The target is the bacterial large ribosomal subunit protein uL18: MSKNKTKLSKKIQRLSSSRFRLSVKKSNQHIYAQVIDDKNNVTLVSSSSLKSDLKKGIEQAKLVGVDLAKKAKAKKIDSVYLDRGKLRYIGRLKVLCESARENGLII

The starting binder is an antibody Fv: VH: EVQLQQSGAELVKPGASVKLSCKASGYNFLVYSMHWVKQRPGRGLEWIGRIFNYFDDIKYNEKFKSKATLTVDKPSSTAYMQLSSLTSEDSAVYYCARMFELWVRSFAYWGQGTTLTVSS VL: QAVVTQESALTTSPGETVTLTCRSSTGAVTEDNSANWVQEKPDHLFTGLIGGTSNRLPGVPARFSGSLIGNKAALTITGAQTEDEAIYFCALFSGITWVFGGGTKLTVL

Here is the predicted structure of the unmutated complex.
Amino acid sequence: MSKNKTKLSKKIQRLSSSRFRLSVKKSNQHIYAQVIDDKNNVTLVSSSSLKSDLKKGIEQAKLVGVDLAKKAKAKKIDSVYLDRGKLRYIGRLKVLCESARENGLII
Amino acid sequence: EVQLQQSGAELVKPGASVKLSCKASGYNFLVYSMHWVKQRPGRGLEWIGRIFNYFDDIKYNEKFKSKATLTVDKPSSTAYMQLSSLTSEDSAVYYCARMFELWVRSFAYWGQGTTLTVSS
Amino acid sequence: QAVVTQESALTTSPGETVTLTCRSSTGAVTEDNSANWVQEKPDHLFTGLIGGTSNRLPGVPARFSGSLIGNKAALTITGAQTEDEAIYFCALFSGITWVFGGGTKLTVL
Repeated sequence: MSKNKTKLSKKIQRLSSSRFRLSVKKSNQHIYAQVIDDKNNVTLVSSSSLKSDLKKGIEQAKLVGVDLAKKAKAKKIDSVYLDRGKLRYIGRLKVLCESARENGLII
Repeated sequence: EVQLQQSGAELVKPGASVKLSCKASGYNFLVYSMHWVKQRPGRGLEWIGRIFNYFDDIKYNEKFKSKATLTVDKPSSTAYMQLSSLTSEDSAVYYCARMFELWVRSFAYWGQGTTLTVSS
Repeated sequence: QAVVTQESALTTSPGETVTLTCRSSTGAVTEDNSANWVQEKPDHLFTGLIGGTSNRLPGVPARFSGSLIGNKAALTITGAQTEDEAIYFCALFSGITWVFGGGTKLTVL
């Protein structure tokens, strides 16, 4: 009951938001970001470090943040809300978000 | 150690173009932006724009959008600023600068400046 | 476009505390403006001091501190020294661009 209630509450929050959702995932070797329209169940913008030759996680996060902001602007997406899930706002996540903010994305 | 080495002084005629350079060392050039700043005596500093070196992604101060063109040469870790249709108003000292670390927006590292004189 | 305003000149004495201010024409200065303070010494020697309102860069003496006071960004020098005689510029981030102030000439007598 409580797990189902929590899952439903998050779904309602996502569908009621006036901003698209920024979702960030990490692995040991890479970082991934998506801007998601939950109402239409589509990814509007995506970026990852998979195709870069960068090996340092902080550099990868910076690159993805810049790329995400650039792509969002091309789609006329000015503002998103961060869905960090279980991630703390430190390290690679913080670098990604601050780089995106520096490049004009409101988070 | 981060270093930004700018090209030497330029003396040019009105109507010409000039290309100023800023050679970077001591860090991974590709994953930083290079900022450009203009200084005229009594006029303070003016931010011209910046380029993110990996993507050649550029933001200009609207005042300089038709005056300045920012580029990079990735193999040589060198940023360039071309100034076109020069007038006496373009006589100034021009600096390149890099921000500190990623989430701290801080103009930490500065080149030594390039003096441009547009002949009267 | 926004205008950033600083005191044109201030005079202080060694050992005194002096505060330089930085005002925006568009409203109150906030943390989102990432206020920067940069020192210029002769000849055209620029050194970053403070970014992100209050973050002192490595190697900057502890007597330099940054803050928000009222609607302005502030650089406070606690116990000014003669080598602090310089021009101090602030810069404010507006989400896309940077705007520099006209600079404050600090004289230490």

The site is largely helical. One stretch presents hydrophobic Leu63 and Val66 among Glu59, Lys62, Asp67, Lys70 and Lys73. Another contributes Lys94, Val95, Glu98, Arg101, Glu102 and Asn103, and loops add Lys51, Ser52, Leu54 and Gly104. Binder residues are marked HC (heavy chain) or LC (light chain), unmarked residues belong to the target, and numbering is sequential along each chain. All structures are predicted, and every effect comes from comparing modelled interfaces rather than from measurement.

## Round 1

The first swaps are HC Arg50Leu, HC Phe55Thr and HC Arg105Leu. Originally, HC Arg50 hydrogen-bonds to Asn103, HC Phe55 lies against Leu63, Val66 and Asp67, and HC Arg105 forms a salt bridge with Glu98.

Predicted affinity is far lower, and no reliable complex emerges. Removing two polar links and an aromatic ring together probably costs too much.

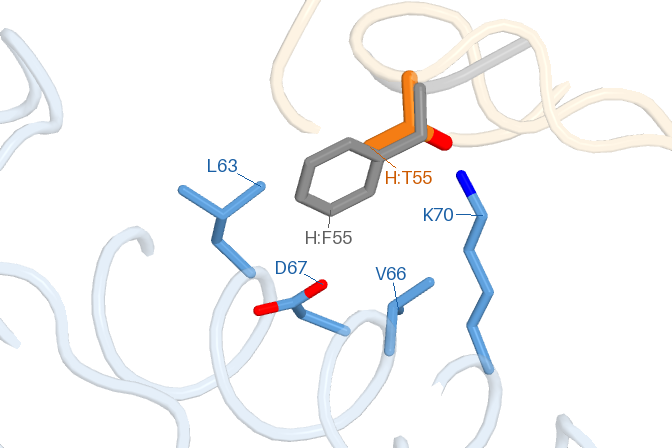
HC Phe55Thr is overlaid on the parent pose, with the old side chain gray, the new one orange, and target Leu63, Val66, Asp67 and Lys70 blue. Throughout, dashed lines are the polar contacts of just the one model drawn; some don't hold up in repeat predictions, and the text doesn't count them.

## Round 2

HC Tyr32Met, HC Phe52Val and HC Arg105Glu replace residues that respectively graze Lys62, rest on Val66 and pair with Glu98.

The variant badly underperforms in silico, and its placement is uncertain. Repulsion between the new glutamate and Glu98 may contribute.

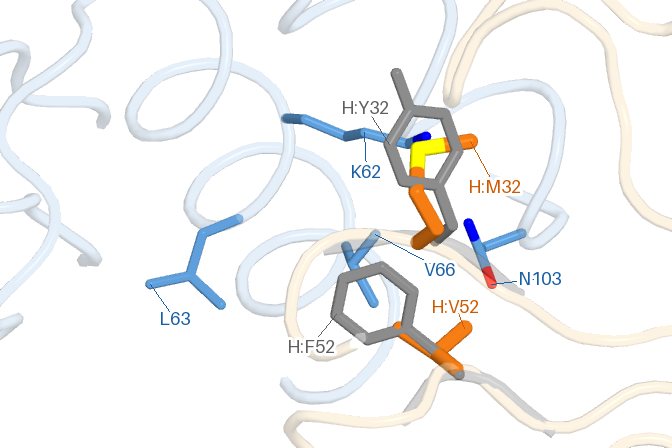
HC Phe52Val and HC Tyr32Met are overlaid on the parent pose near Lys62, Leu63 and Val66.

## Round 3

HC Asp57Asn and LC Gly95Ser alter marginal contacts, the first with Lys70 and Asn103, the second with Arg101 and Glu102. HC Leu102Tyr replaces a side chain lying against Lys62 and Val95.

Predicted affinity is about the same, so the parent sequence stays. HC Asn57 hydrogen-bonds to Asn103 and LC Ile96 meets Gly104, but HC Tyr102 only brushes Val95. Gains and losses may cancel.

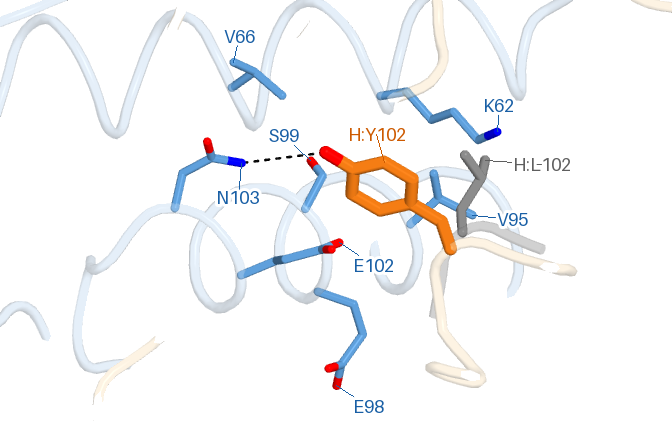
HC Leu102Tyr is shown with Lys62, Val95 and Glu98.

## Round 4

HC Tyr54Leu and HC Phe55Tyr change neighboring rings on Leu63, the second of which also reaches Val66 and Asp67.

The modelled interaction gets much weaker, with no dependable pose. This hydrophobic patch may tolerate a lost ring or an added hydroxyl poorly.

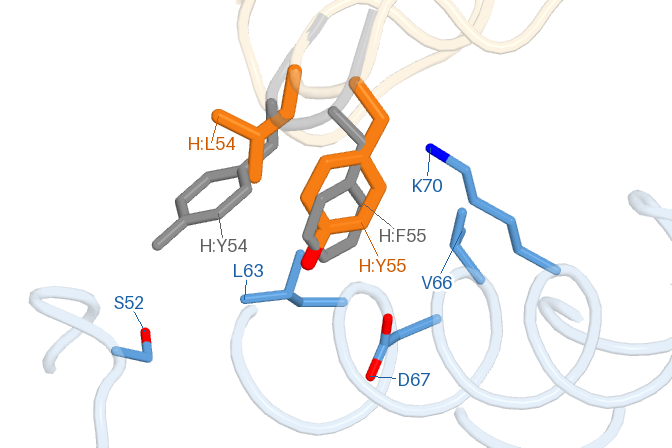
HC Phe55Tyr and HC Tyr54Leu appear beside Leu63, Val66 and Asp67.

## Round 5

LC Phe93Leu removes a ring resting on Glu102, while LC Gly95Ser changes a residue skimming Arg101 and Glu102.

The pair is computed to be roughly neutral and is not kept. Neither new residue holds a contact, suggesting that these contacts contribute little.

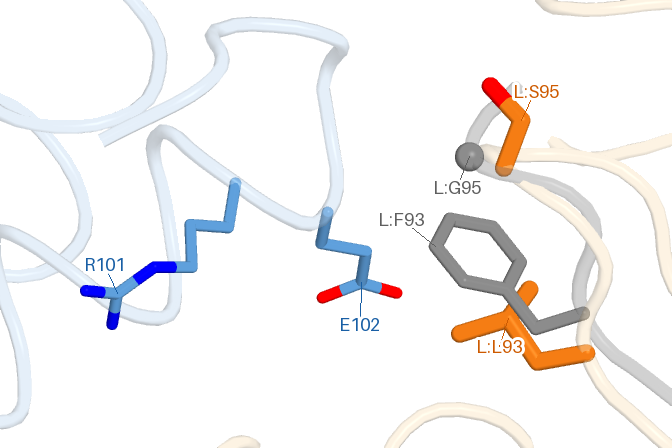
LC Gly95Ser and LC Phe93Leu are drawn with Arg101 and Glu102.

## Round 6

HC Asp57Tyr in CDR-H2 and HC Met99Tyr in CDR-H3 replace residues that scarcely reach the target, the former at Lys70 and Asn103, the latter at Glu102.

Predicted affinity is higher, and this becomes the parent sequence. HC Tyr57 settles against Lys70 and Asn103, HC Tyr99 both presses on and hydrogen-bonds to Glu102, and HC Arg105 gains a salt bridge to Glu102. The rings probably fill gaps while suiting polar neighbors, though their contributions cannot be separated.

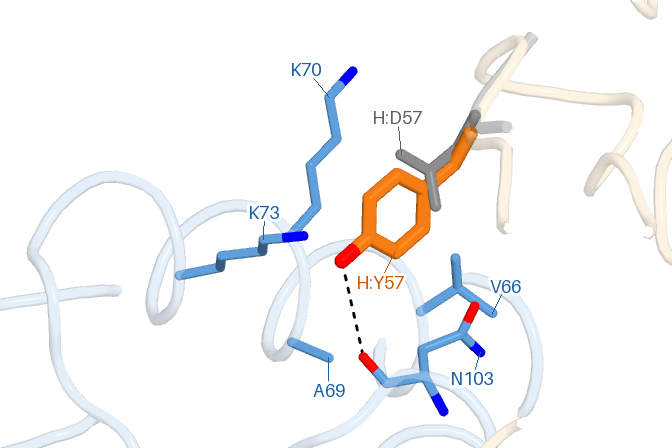
HC Asp57Tyr is shown with Val66, Lys70 and Asn103.

## Round 7

The swaps are HC Phe55Leu, HC Tyr57Gln, HC Leu102Lys and HC Arg105Ile. In order, the old residues contact Leu63 and Asp67; Lys70 and Asn103; Lys62; and, through a salt bridge, Glu102.

The set is computed to be strongly unfavorable and yields no trustworthy pose. Lost rings, a lost charge pair and a lysine near Lys62 are all plausible causes.

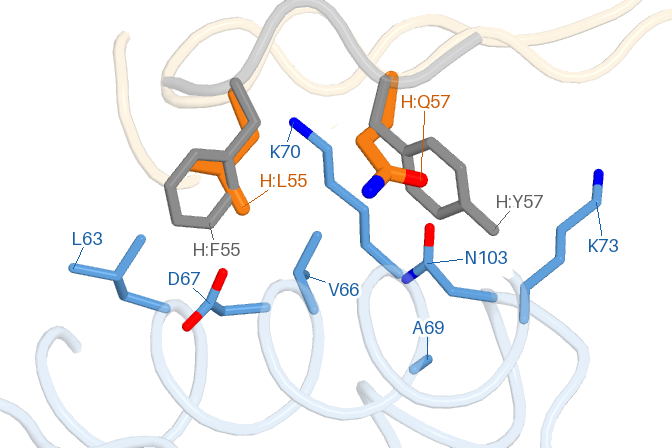
HC Phe55Leu and HC Tyr57Gln appear with Leu63, Asp67, Lys70 and Asn103.

## Round 8

HC Tyr54Phe and HC Phe55Asn alter the rings covering Leu63, and HC Leu102Trp enlarges a residue on Lys62. LC Ile96Val shortens one that grazes Arg101 through Gly104.

Predicted affinity falls sharply, and the binder cannot be placed reliably. A small polar asparagine seems a poor partner for Leu63, but it is only one of four changes.

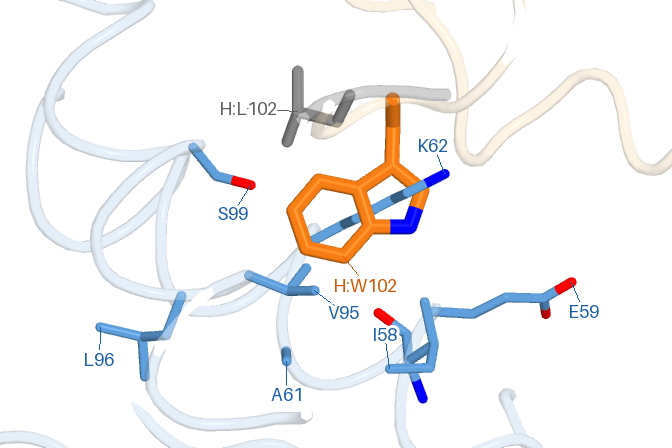
HC Leu102Trp is overlaid on the parent pose near Lys62 and Val95.

## Round 9

HC Tyr57Gln changes the ring on Lys70 and Asn103, and HC Trp103Tyr the ring on Val95 and Glu98. LC Phe93Glu replaces a contact with Glu102, and LC Ile96Tyr a faint one with Arg101 through Gly104.

The modelled interaction becomes far weaker, leaving the new contacts unknown. Less aromatic surface on HC and an acid beside Glu102 could both matter.

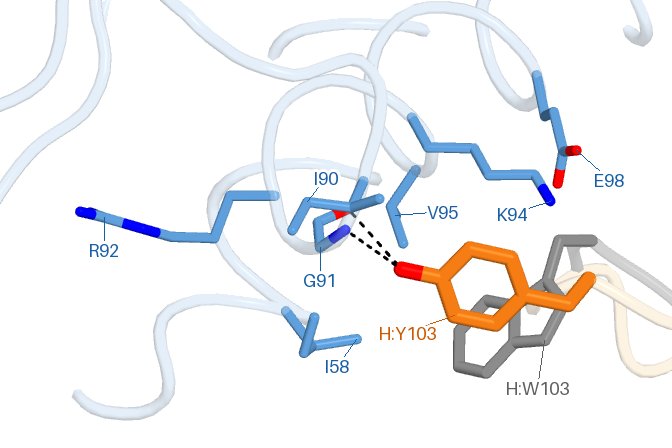
HC Trp103Tyr is drawn with Lys94, Val95 and Glu98.

## Round 10

HC Tyr57Gln now accompanies HC Tyr99Gly and LC Ile96Ser. The first tyrosine meets Lys70 and Asn103, the second bonds to Glu102, and the isoleucine brushes Arg101 through Gly104.

In silico, the variant greatly underperforms and finds no convincing pose. Removing both tyrosines presumably leaves gaps at the interface.

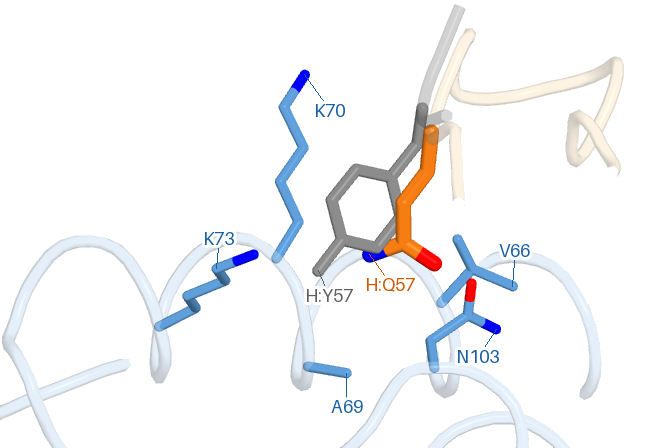
HC Tyr57Gln is overlaid on the parent pose near Lys70 and Asn103.

## Round 11

HC Tyr57Asp reverts the residue on Lys70 and Asn103, HC Leu102Phe alters one on Lys62, and LC Val29Ile changes one without stable target contact.

Predicted affinity is lower. HC Phe102 keeps Lys62 and HC Asp57 keeps Lys70, while LC Ile29 stays uninvolved. Lost packing against Asn103 is a plausible cause.

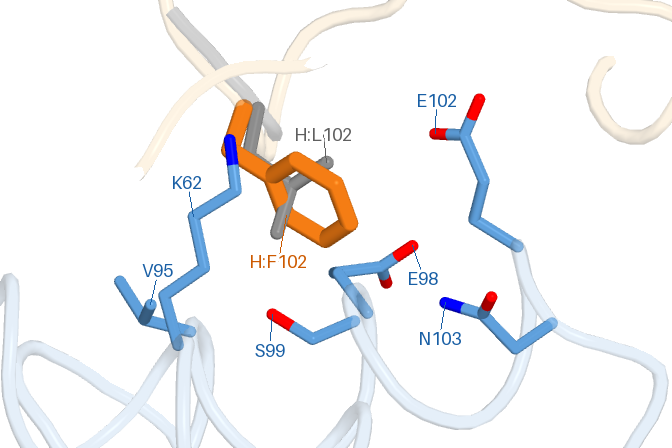
HC Leu102Phe appears with Lys62, Val95 and Glu98.

## Round 12

HC Arg50Gly and HC Tyr99Ala replace the hydrogen-bond partners of Asn103 and Glu102, respectively. HC Phe52Met changes a ring on Leu63 and Val66.

The combination is computed to be highly unfavorable. Neither small residue holds the target, HC Met52 retains only Val66, and HC Arg105 loses its salt bridge. HC Tyr57 also leaves Lys70 and HC Trp103 leaves Glu98, suggesting a general loosening.

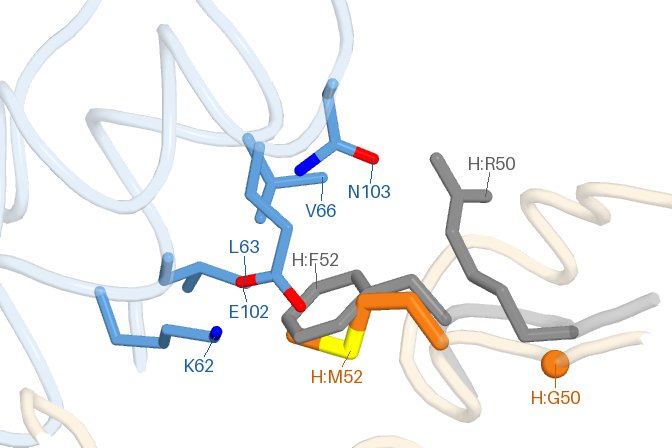
HC Phe52Met and HC Arg50Gly are shown with Leu63, Val66 and Asn103.

## Round 13

HC Leu102Trp enlarges the residue against Lys62. LC Ser34Tyr and LC Gly95Gln change positions with no persistent contact.

The modelled interaction gets stronger, and all three swaps enter the parent sequence. HC Trp102 stays on Lys62, LC Tyr34 just reaches Glu98, and LC Ile96 settles on Asn103, although HC Arg105 loses its salt bridge to Glu102. Added bulk may improve the fit. The tryptophan is evidently tolerated here, which points suspicion at its companions in round 8.

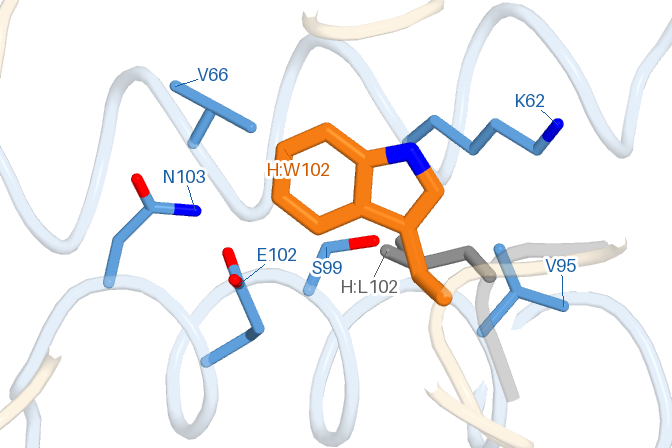
HC Leu102Trp is drawn with Lys62, Val66 and Val95.

## Round 14

HC His35Phe changes a residue grazing Glu102, and HC Trp103Ser a ring on Glu98. HC Arg105Pro replaces a side chain that now pairs with Glu98 and lies along Glu102.

Predicted affinity is much lower. HC Phe35 holds no contact, and HC Ser103 and HC Pro105 only skim the surface. A new salt bridge from HC Arg50 to Glu102 apparently cannot offset the missing ring and charge.

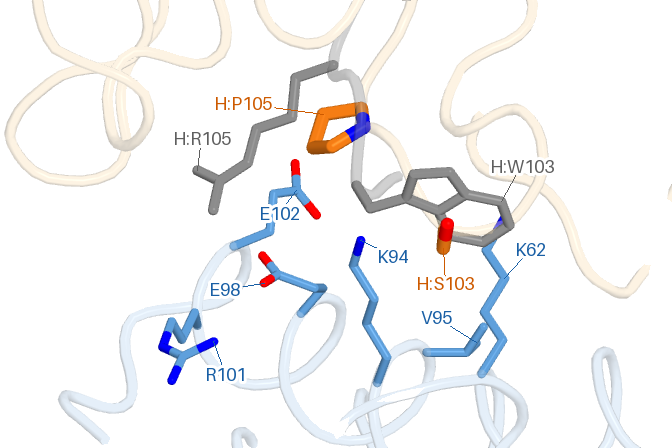
HC Trp103Ser and HC Arg105Pro appear with Lys94, Val95, Glu98 and Glu102.

## Round 15

HC Asn53Pro, HC Ile58Thr and LC Glu31Thr alter residues lacking stable contacts, while LC Ile96Val trims one on Asn103.

The variant outperforms the parent sequence in silico and replaces it. LC Val96 keeps Asn103 and the others remain uninvolved, so their own contacts do not explain the gain. Elsewhere, HC Arg50 bonds to the Glu102 backbone and HC Phe55 reaches Lys70, although HC Lys59 nears the like-charged Lys73. A small adjustment of CDR-H2 is possible.

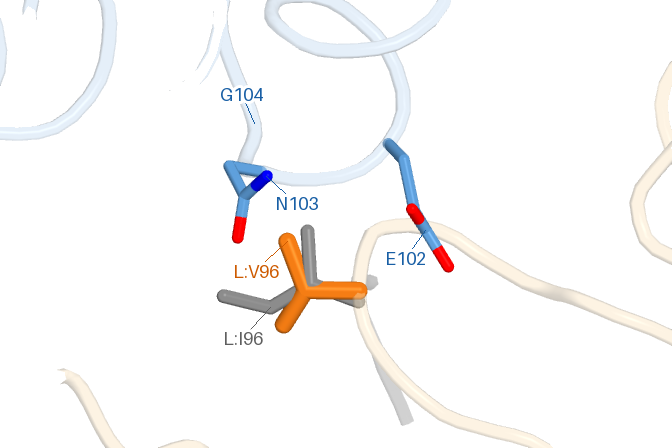
LC Ile96Val is shown with Glu102, Asn103 and Gly104.

## Round 16

HC Phe52Tyr adds a hydroxyl to the ring on Lys62, Leu63 and Val66. HC Tyr99Trp and LC Tyr34Phe replace residues hydrogen-bonded to Glu102 and Glu98, respectively.

The modelled interaction weakens greatly. HC Tyr52 keeps Val66 but trades Lys62 and Leu63 for Asn103, HC Trp99 bonds to Glu102 without packing against it, and LC Phe34 loses Glu98. New contacts elsewhere seemingly fail to compensate.

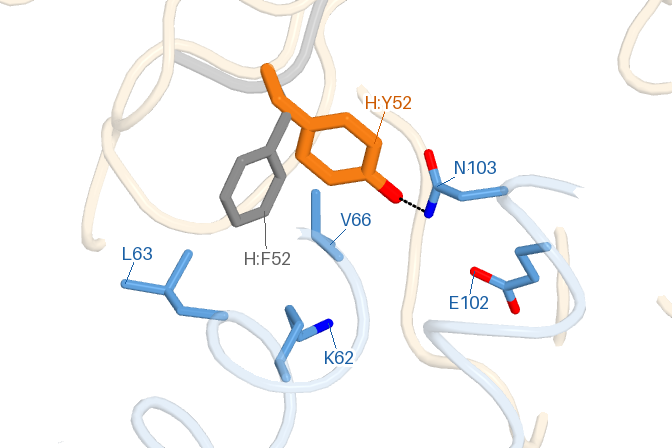
HC Phe52Tyr is drawn with Lys62, Leu63, Val66 and Asn103.

## Round 17

HC Phe55Tyr alters the ring spanning Leu63, Val66, Asp67 and Lys70, and HC Tyr57His the ring on Val66, Lys70 and Asn103. HC Tyr99Phe removes a hydroxyl from the partner of Glu102.

These swaps are computed to be very unfavorable. HC Tyr55 loses Lys70, HC His57 makes only a hydrogen bond to Asn103, and HC Phe99 touches Glu102 without bonding. HC Arg50 also loses its backbone bond. Even similar rings appear not to be interchangeable here.

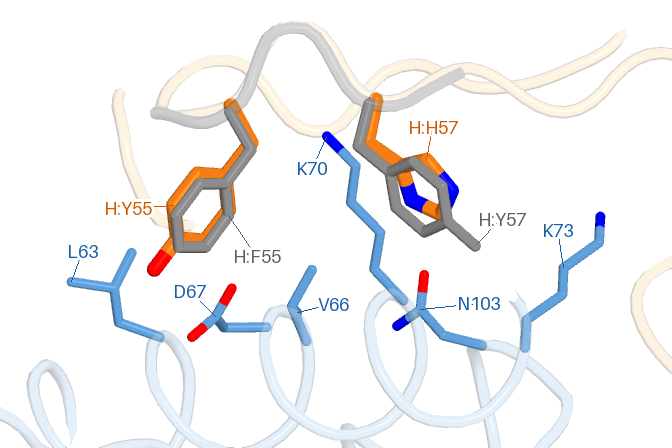
HC Phe55Tyr and HC Tyr57His appear with Leu63, Val66, Lys70 and Asn103.

## What the predictions favor

The best design comes from round 15, carries the swaps of rounds 6 and 13, and has far higher predicted affinity than the start: VH: EVQLQQSGAELVKPGASVKLSCKASGYNFLVYSMHWVKQRPGRGLEWIGRIFPYFDYTKYNEKFKSKATLTVDKPSSTAYMQLSSLTSEDSAVYYCARYFEWWVRSFAYWGQGTTLTVSS VL: QAVVTQESALTTSPGETVTLTCRSSTGAVTTDNYANWVQEKPDHLFTGLIGGTSNRLPGVPARFSGSLIGNKAALTITGAQTEDEAIYFCALFSQVTWVFGGGTKLTVL

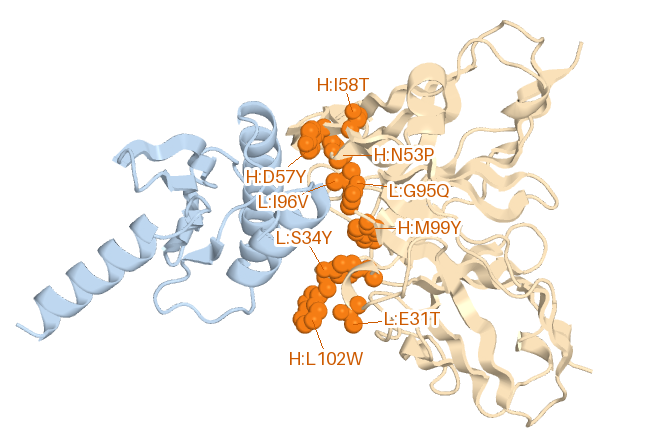
The final complex shows the target in pale blue, the binder in pale orange, and side chains that differ from the start as orange spheres.

The predictions favor aromatic cover over Leu63, Val66 and the neighboring lysines, supplied by HC Phe52, HC Tyr54, HC Phe55 and HC Tyr57. HC Trp103 provides a broad ring against Lys94, Val95 and Glu98.

The polar patch suits hydrogen-bond donors and positive charge: HC Arg105 and LC Tyr34 for Glu98, HC Tyr99 for Glu102, and HC Arg50 for Asn103 and the Glu102 backbone. HC Asn28 and HC Val31 contact Glu59 but are untested. There appears to be more latitude at HC position 102, which accepts large rings, and at LC positions 93, 95 and 96.

Because swaps always come in groups, preferences at single positions remain inferences. With that caution, the predictions disfavor shrinking the central HC aromatics, adding hydroxyls to HC Phe52 or HC Phe55, replacing HC Tyr57, HC Tyr99 or either interface arginine, and placing acids beside Glu98 and Glu102.